Scientist: The starting design is an 86-residue minibinder against bacterial stage V sporulation protein S.

The target's sequence: MEVLKVSAQSNPKAVAGALTAVFRQHGKAEVQAVGAGAVNQAVKAIAIARGFIAPNGIDLVMIPAFAEINIDGEERTAIKFIVEPR

The binder's starting sequence: SEEIQEQMPPYAFDLAGESIGHLEELGSPEALAYAARLKEAAARLAREVESGELSSRQLFRRAEELFDLTLEANRHIPAERARRQQ

A model of the two together, with the target as the first chain:
């Protein structure tokens, strides 16, 4: 399963498009964000994705959790959003 | 993340196509009007992509317009489904 990594500079609409594609392929998706700005963009992207997937009769939800990710060989704490149908 | 953003037009075409299918299944005059608008907007974007005259940023903004119309159209699909379920 692909993990979508989001930054503070990410475009929420573009992330939402990719998120919807991953979700349609796998029935779930994961979004990772490090820092408040990236978290903001991730939440916006998930909100937009709900608009794309609603016609399929699916109500997307997200579950936030802490994650450890590697950035340049070092572990960093991130927020991940597990996106799944309700 | 930026690589995903550069693939915006394909995502926009796929999302619009899904909505067109749902709208045509509904078949109400309003739904068919949205389907026609989506088809026209998608055809314009396809011509702009094929022309090669627009920059990646210009194509991204054109794809955003199709995204926005798709989201608008989709708001009419859940309402139709809710009525049918009663």
């Amino acid at each position: 399963m692909e993990v979508l990594k989001v930054s503070a500079q990410s475009n929420p609409k573009a992330v939402a498009g990719a998120l919807t594609a991953v979700f349609r392929q796998h029935g779930k998706a994961e979004v990772q964000a490090v820092g408040a700005g990236a978290v903001n963009q991730a939440v916006k992207a998930i909100a937009i994705a709900r608009g794309f997937i609603a016609p399929n009769g699916i109500d997307l939800v997200m579950i936030p959790a802490f994650a450890e990710i590697n950035i340049d060989g070092e572990e960093r704490t991130a927020i991940k959003f597990i996106v799944e149908p309700r | 993340s930026e690589e995903i953003q550069e693939q915006m037009p394909p995502y926009a075409f796929d999302l619009a196509g899904e909505s067109i299918g749902h709208l045509e299944e509904l078949g109400s005059p309003e739904a068919l009007a949205y389907a026609a608008r989506l088809k026209e907007a998608a055809a314009r974007l396809a011509r702009e992509v094929e022309s090669g005259e627009l920059s990646s940023r210009q194509l991204f903004r054109r794809a955003e317009e199709l995204f926005d119309l798709t989201l608008e159209a989709n708001r009419h699909i859940p309402a139709e489904r809710a009525r049918r379920q009663q």

How does it sit?

Colleague: It presents helices 1 and 3. Along helix 1, binder I4, M8 and Y11 cover the target's small A14, G17, A18 and A21, while binder L15, E18 and H22 reach target T20, F52, R24 and P55. On helix 3, binder F67, T70 and L71 gather around target F52, binder E64 and D68 form salt bridges with target K13, and binder N74 hydrogen-bonds to the backbone of target G51. All structures and outcomes here come from computation, not experiment.

Scientist: What happens in the first step, with binder mutations L15V and F67I?

Colleague: The pair scores above the start and becomes the running best. Both smaller side chains stay against target F52, though V15 gives up target T20 and I67 gives up target G17. Compact, branched hydrophobic groups may fit better around that ring, but neither mutation is tested alone.

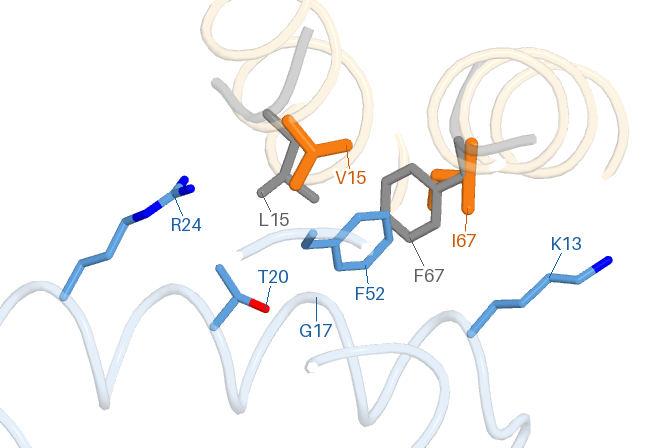
Binder L15V and F67I near target K13, G17, T20 and F52, with old side chains gray, new ones orange and target residues blue. Throughout, dashed lines are the polar contacts of just the one model drawn; some don't hold up in repeat predictions, and the text doesn't count them.

Scientist: On that design, what about I67Q with L71H?

Colleague: It ranks far worse. Binder I67 and L71 had covered target F52 and its neighbours, and the variant cannot be placed reliably. Polar groups probably suit this greasy patch poorly.

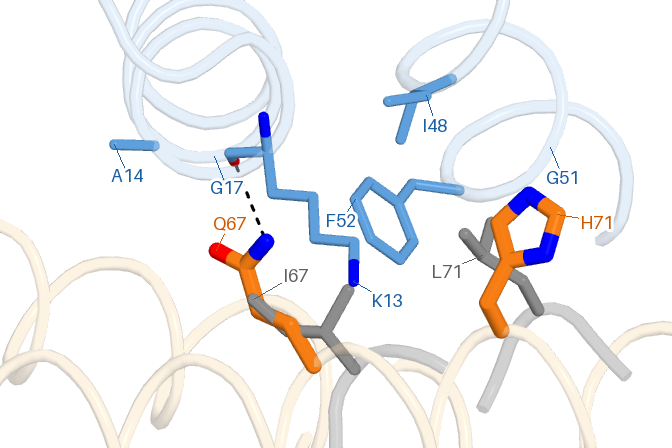
Binder I67Q and L71H beside target K13, I48, G51 and F52.

Scientist: And V15F with T70I?

Colleague: That is predicted to bind more weakly. Binder F15 reaches target G17, T20 and R24 as well as F52, while position 70 touches target F52 as before. Wider contact brings no gain here, and the contacts don't explain the loss.

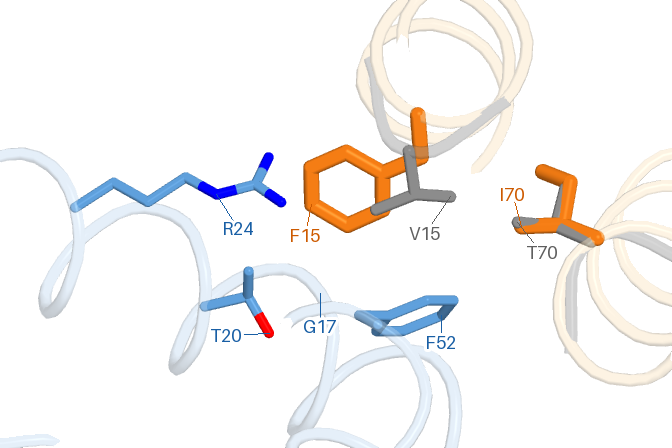
Binder V15F and T70I with target G17, T20, R24 and F52.

Scientist: How do I4V and E64Y fare?

Colleague: They score far below the running best. Binder I4 had rested on target A14 and binder E64 on target K13, and no dependable arrangement emerges afterwards. Either shortening the hydrophobic side chain or removing an acid beside the lysine could be responsible.

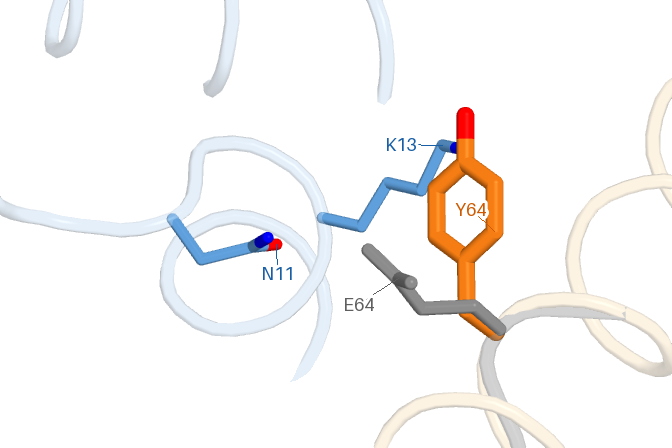
Binder E64Y, overlaid on the earlier pose, near target N11 and K13.

Scientist: What about H22Y and D68T?

Colleague: Together they are predicted to diminish binding greatly, leaving the binder's position uncertain. Binder H22 had lain against target P55, and binder D68 had paired with target K13. Threonine cannot form that salt bridge, a plausible cost, though the larger ring may also matter.

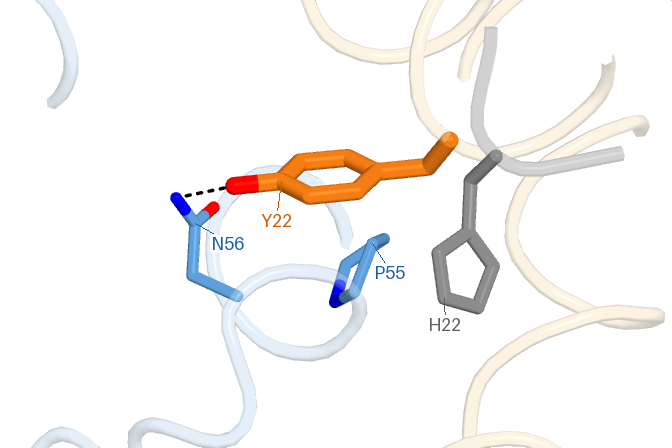
Binder H22Y next to target P55 and N56.

Scientist: Suppose the step is H22W with I77L?

Colleague: The variant ranks far worse. Both original residues touched target P55, and there is no trustworthy model of their replacements. The space around that proline may be sensitive to side-chain shape.

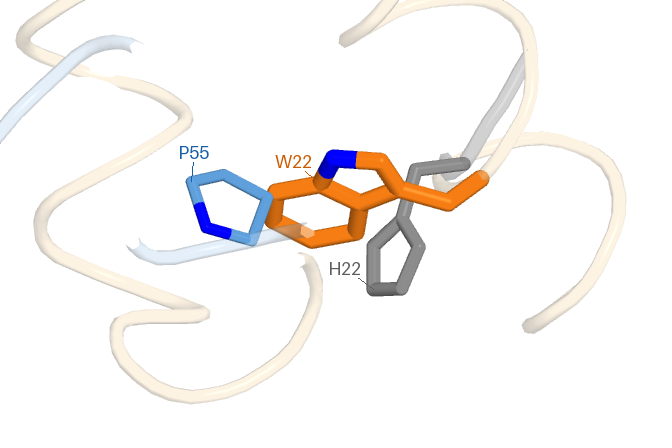
Binder H22W, superimposed on the earlier pose, beside target P55.

Scientist: What do L71Q and N74M do?

Colleague: They score far below the running best, with no convincing placement. Binder L71 had nestled against target I48, G51 and F52, where glutamine would bring polarity. Methionine, meanwhile, lacks the amide that binder N74 offers the backbone of target G51. Either mismatch could hurt.

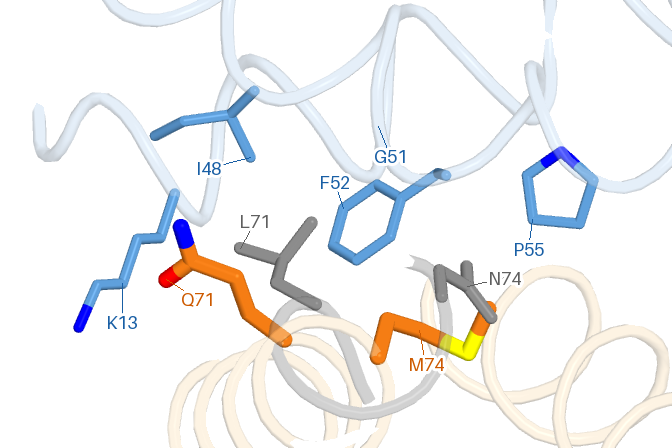
Binder L71Q and N74M among target I48, G51, F52 and P55.

Scientist: And I4V together with M8R?

Colleague: That design is predicted to bind much more weakly, and its docking is unresolved. Binder I4 and M8 had shared target A14, with M8 also against target K13. Arginine might be repelled by that lysine, but I4V also appears in an earlier large loss.

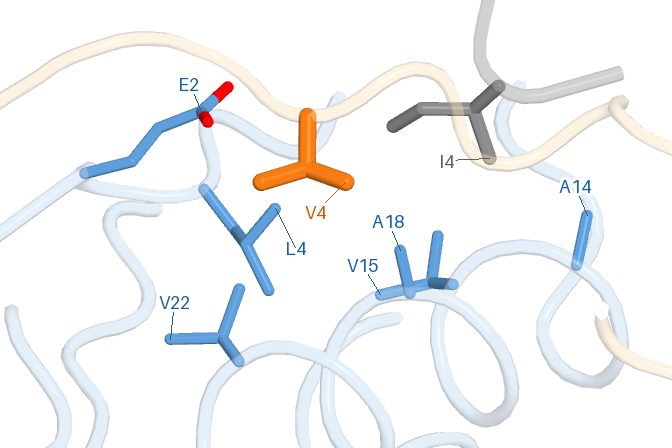
Binder I4V, laid onto the earlier pose, near target A14, V15 and A18.

Scientist: How about I67V and D68L?

Colleague: They rank far worse, and no reliable complex emerges. Valine trims a side chain that touched target K13 and F52, while leucine removes the charge paired with K13. As with D68T, the missing salt bridge is a suspect, though it isn't isolated.

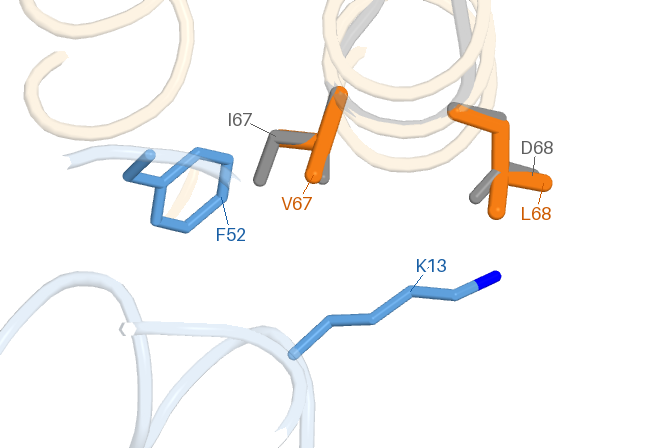
Binder I67V and D68L, placed on the earlier pose, with target K13 and F52.

Scientist: What comes of Y11N with N74I?

Colleague: Predicted binding is sharply diminished. The binder loses both the ring lying over target G17, A18 and A21 and the amide bonded to target G51. Either could be important, but the new contacts are too uncertain to read.

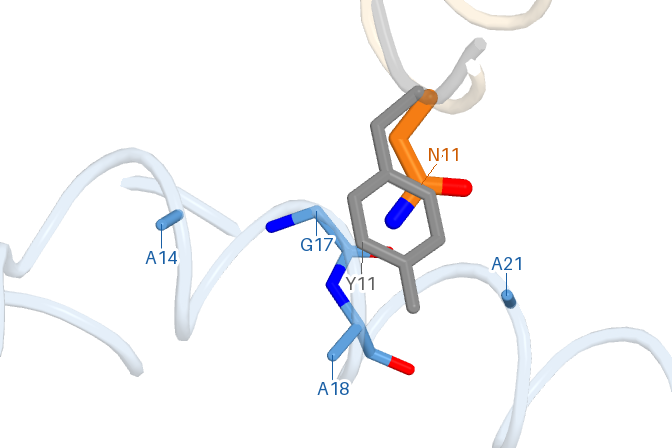
Binder Y11N, overlaid on the earlier pose, by target G17, A18 and A21.

Scientist: And A41G with P78L?

Colleague: This step scores far above the running best, so both mutations are carried forward. Binder position 41, in helix 2, makes no lasting target contact either way. Neither does P78, but L78 settles against target A54. Leucine may extend the hydrophobic interface, and removing proline may steady helix 3, although a contribution from A41G can't be excluded.

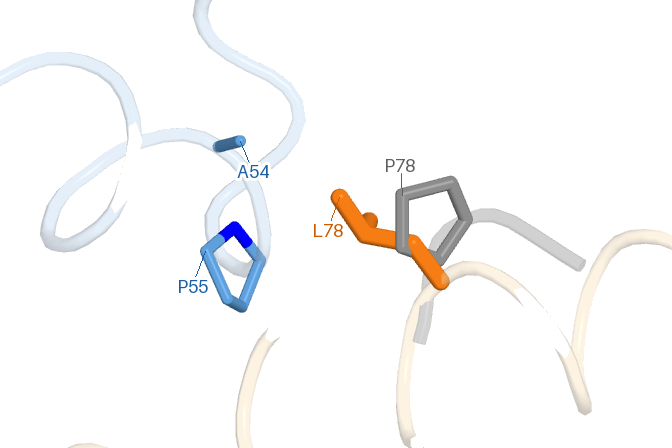
Binder P78L beside target A54 and P55.

Scientist: From there, what do Y11L and I67W give?

Colleague: A design that ranks far worse. Binder L11 keeps target G17 but lets go of A18 and A21. Binder W67 spreads from target F52 onto K13, A14 and G17, while binder T70 leaves F52. Binder E18 gains polar bonds to target R24 and N56, apparently too little to offset lost coverage or crowding by tryptophan.

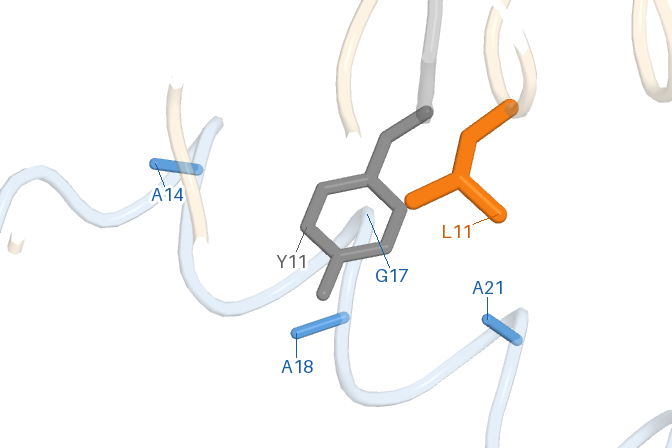
Binder Y11L facing target A14, G17, A18 and A21.

Scientist: What about E64R and N74D?

Colleague: The pair is predicted to bind far more weakly, with no settled orientation. Arginine puts a positive charge where binder E64 paired with target K13. Aspartate cannot donate a hydrogen bond to the backbone of target G51 as asparagine can. Both are plausible causes.

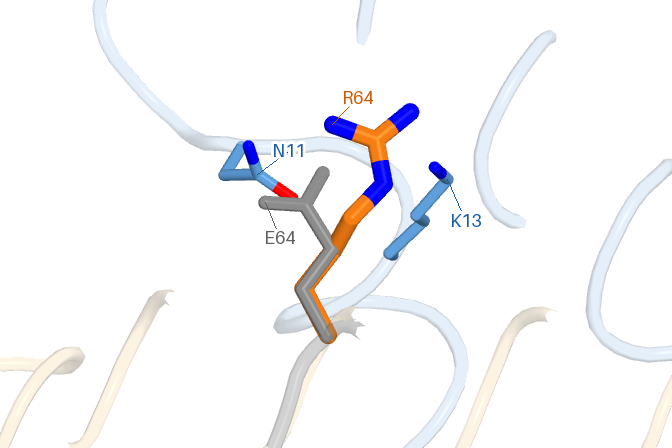
Binder E64R, superimposed on the earlier pose, near target N11 and K13.

Scientist: How does D68E with L71V compare?

Colleague: It scores far below the running best. The binder shifts, and E68 touches target K13 without the salt bridge, hydrogen-bonding to target N11 instead. Binder V71 keeps target I48 and F52 but trades G51 for K13. A new salt bridge from binder D14 to target R24 doesn't rescue it. Side-chain length seems to matter even when the chemistry is conserved.

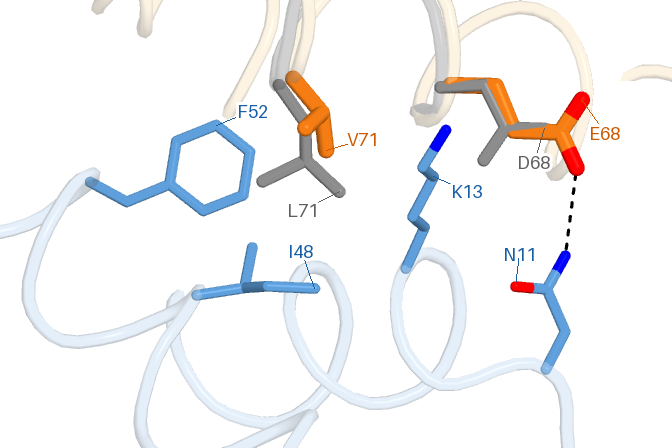
Binder D68E and L71V with target N11, K13, I48 and F52, the old binder laid onto the new pose.

Scientist: And D14M with E18I?

Colleague: They rank about level with the running best, which stays. Binder D14 only grazed target R24, whereas M14 lies on target T20 and A21, and position 18 still meets R24. Binder Y11 loses target A21 and binder T70 loses target F52, so gains and losses may cancel. Neither acid appears essential.

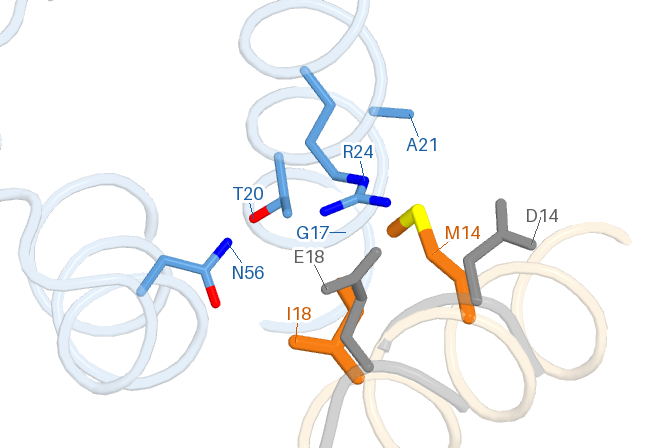
Binder D14M and E18I near target T20, A21 and R24.

Scientist: What happens with M8E and I67A?

Colleague: Predicted binding is essentially unchanged, and neither is kept. Binder E8 retains target A14, leaves K13 and hydrogen-bonds to target N11. Binder A67 still touches target F52, suggesting that position needs little bulk, at least alongside M8E.

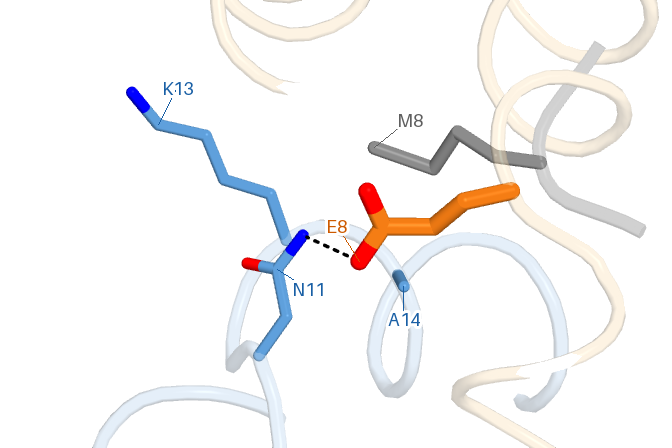
Binder M8E beside target N11, K13 and A14.

Scientist: How about Y11F with H22W?

Colleague: That ranks worse. Without its hydroxyl, binder ring 11 moves from target A18 and A21 to T20 and F52, keeping G17. Binder W22 stays on target P55 but lacks histidine's hydrogen bond to target N56. Either change might account for the drop.

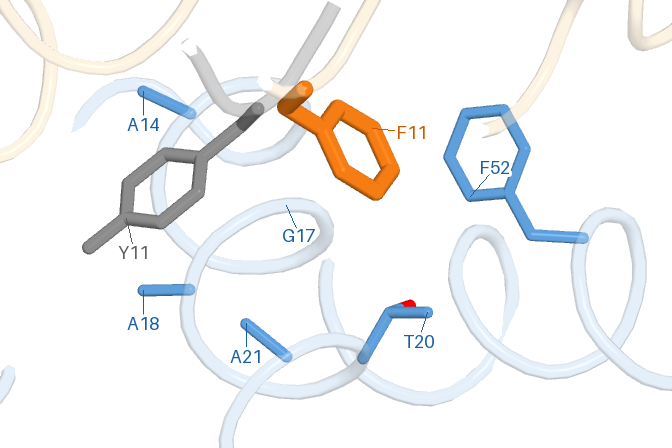
Binder Y11F among target G17, A18, T20, A21 and F52.

Scientist: What do F13I and F60T do?

Colleague: They are predicted to boost binding, giving a new running best. Binder position 13 has no persistent target contact before or after. Binder F60 had leaned on target N11, which T60 only brushes, and binder M8 now reaches it. Removing the ring may make room, but the contacts don't clearly explain the gain.

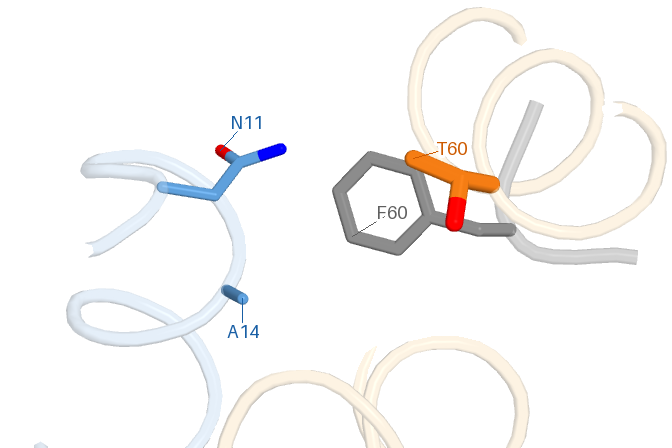
Binder F60T next to target N11 and A14.

Scientist: And I4L with R81V?

Colleague: That step scores below the running best. Binder I4 had spanned target A14, V15 and A18, while L4 meets only target V15. Binder V81 loses arginine's hydrogen bond to the backbone of target P55. New contacts from binder S1 and Q5 to target S10 and N11 apparently don't compensate.

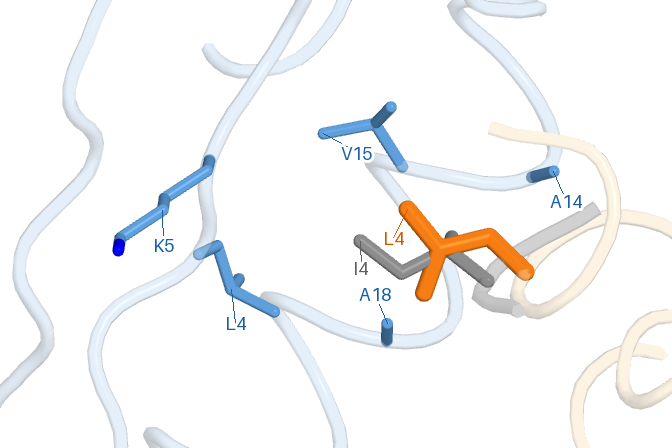
Binder I4L near target A14, V15 and A18.

Scientist: Which design is best overall?

Colleague: The one carrying F13I, L15V, A41G, F60T, F67I and P78L. It ranks far better than the start, and its interface is predicted with confidence.

Its sequence: SEEIQEQMPPYAIDVAGESIGHLEELGSPEALAYAARLKEGAARLAREVESGELSSRQLTRRAEELIDLTLEANRHILAERARRQQ

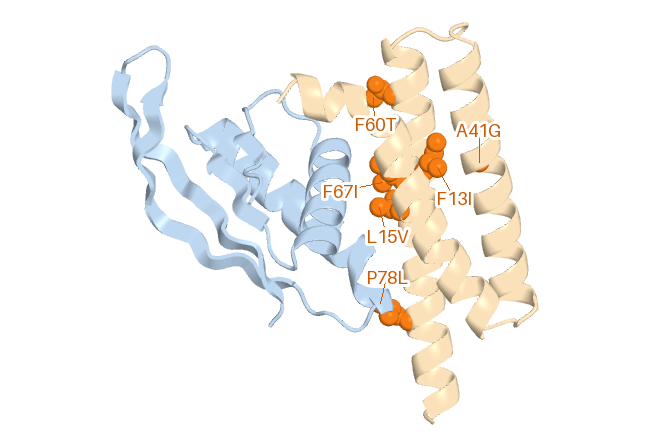
The whole final complex, with the target pale blue, the binder pale orange and side chains that differ from the start as orange spheres.

Scientist: So what does this target want from a binder?

Colleague: The mutations come in pairs, so single-position lessons are inferences. Around target F52, the predictions favor modest hydrophobic side chains: valine at binder 15, isoleucine at 67 and leucine at 71. Over the target's alanine-rich helix they favor binder I4 and Y11. They also favor leucine at binder 78, reaching target A54, and a smaller residue at binder 60.

Among polar contacts, they favor binder E64 and D68 beside target K13, binder H22 by target P55 and N56, and binder N74 and R81 bonding to the target backbone at G51 and P55. Binder positions 8, 14 and 18 seem more tolerant.

On the binder, the predictions argue against large rings at 15 or 67, polar replacements at 67 or 71, a bigger ring at 22, arginine at 8 or 64 near the target's lysine, and giving up D68 or N74, even for a close chemical relative.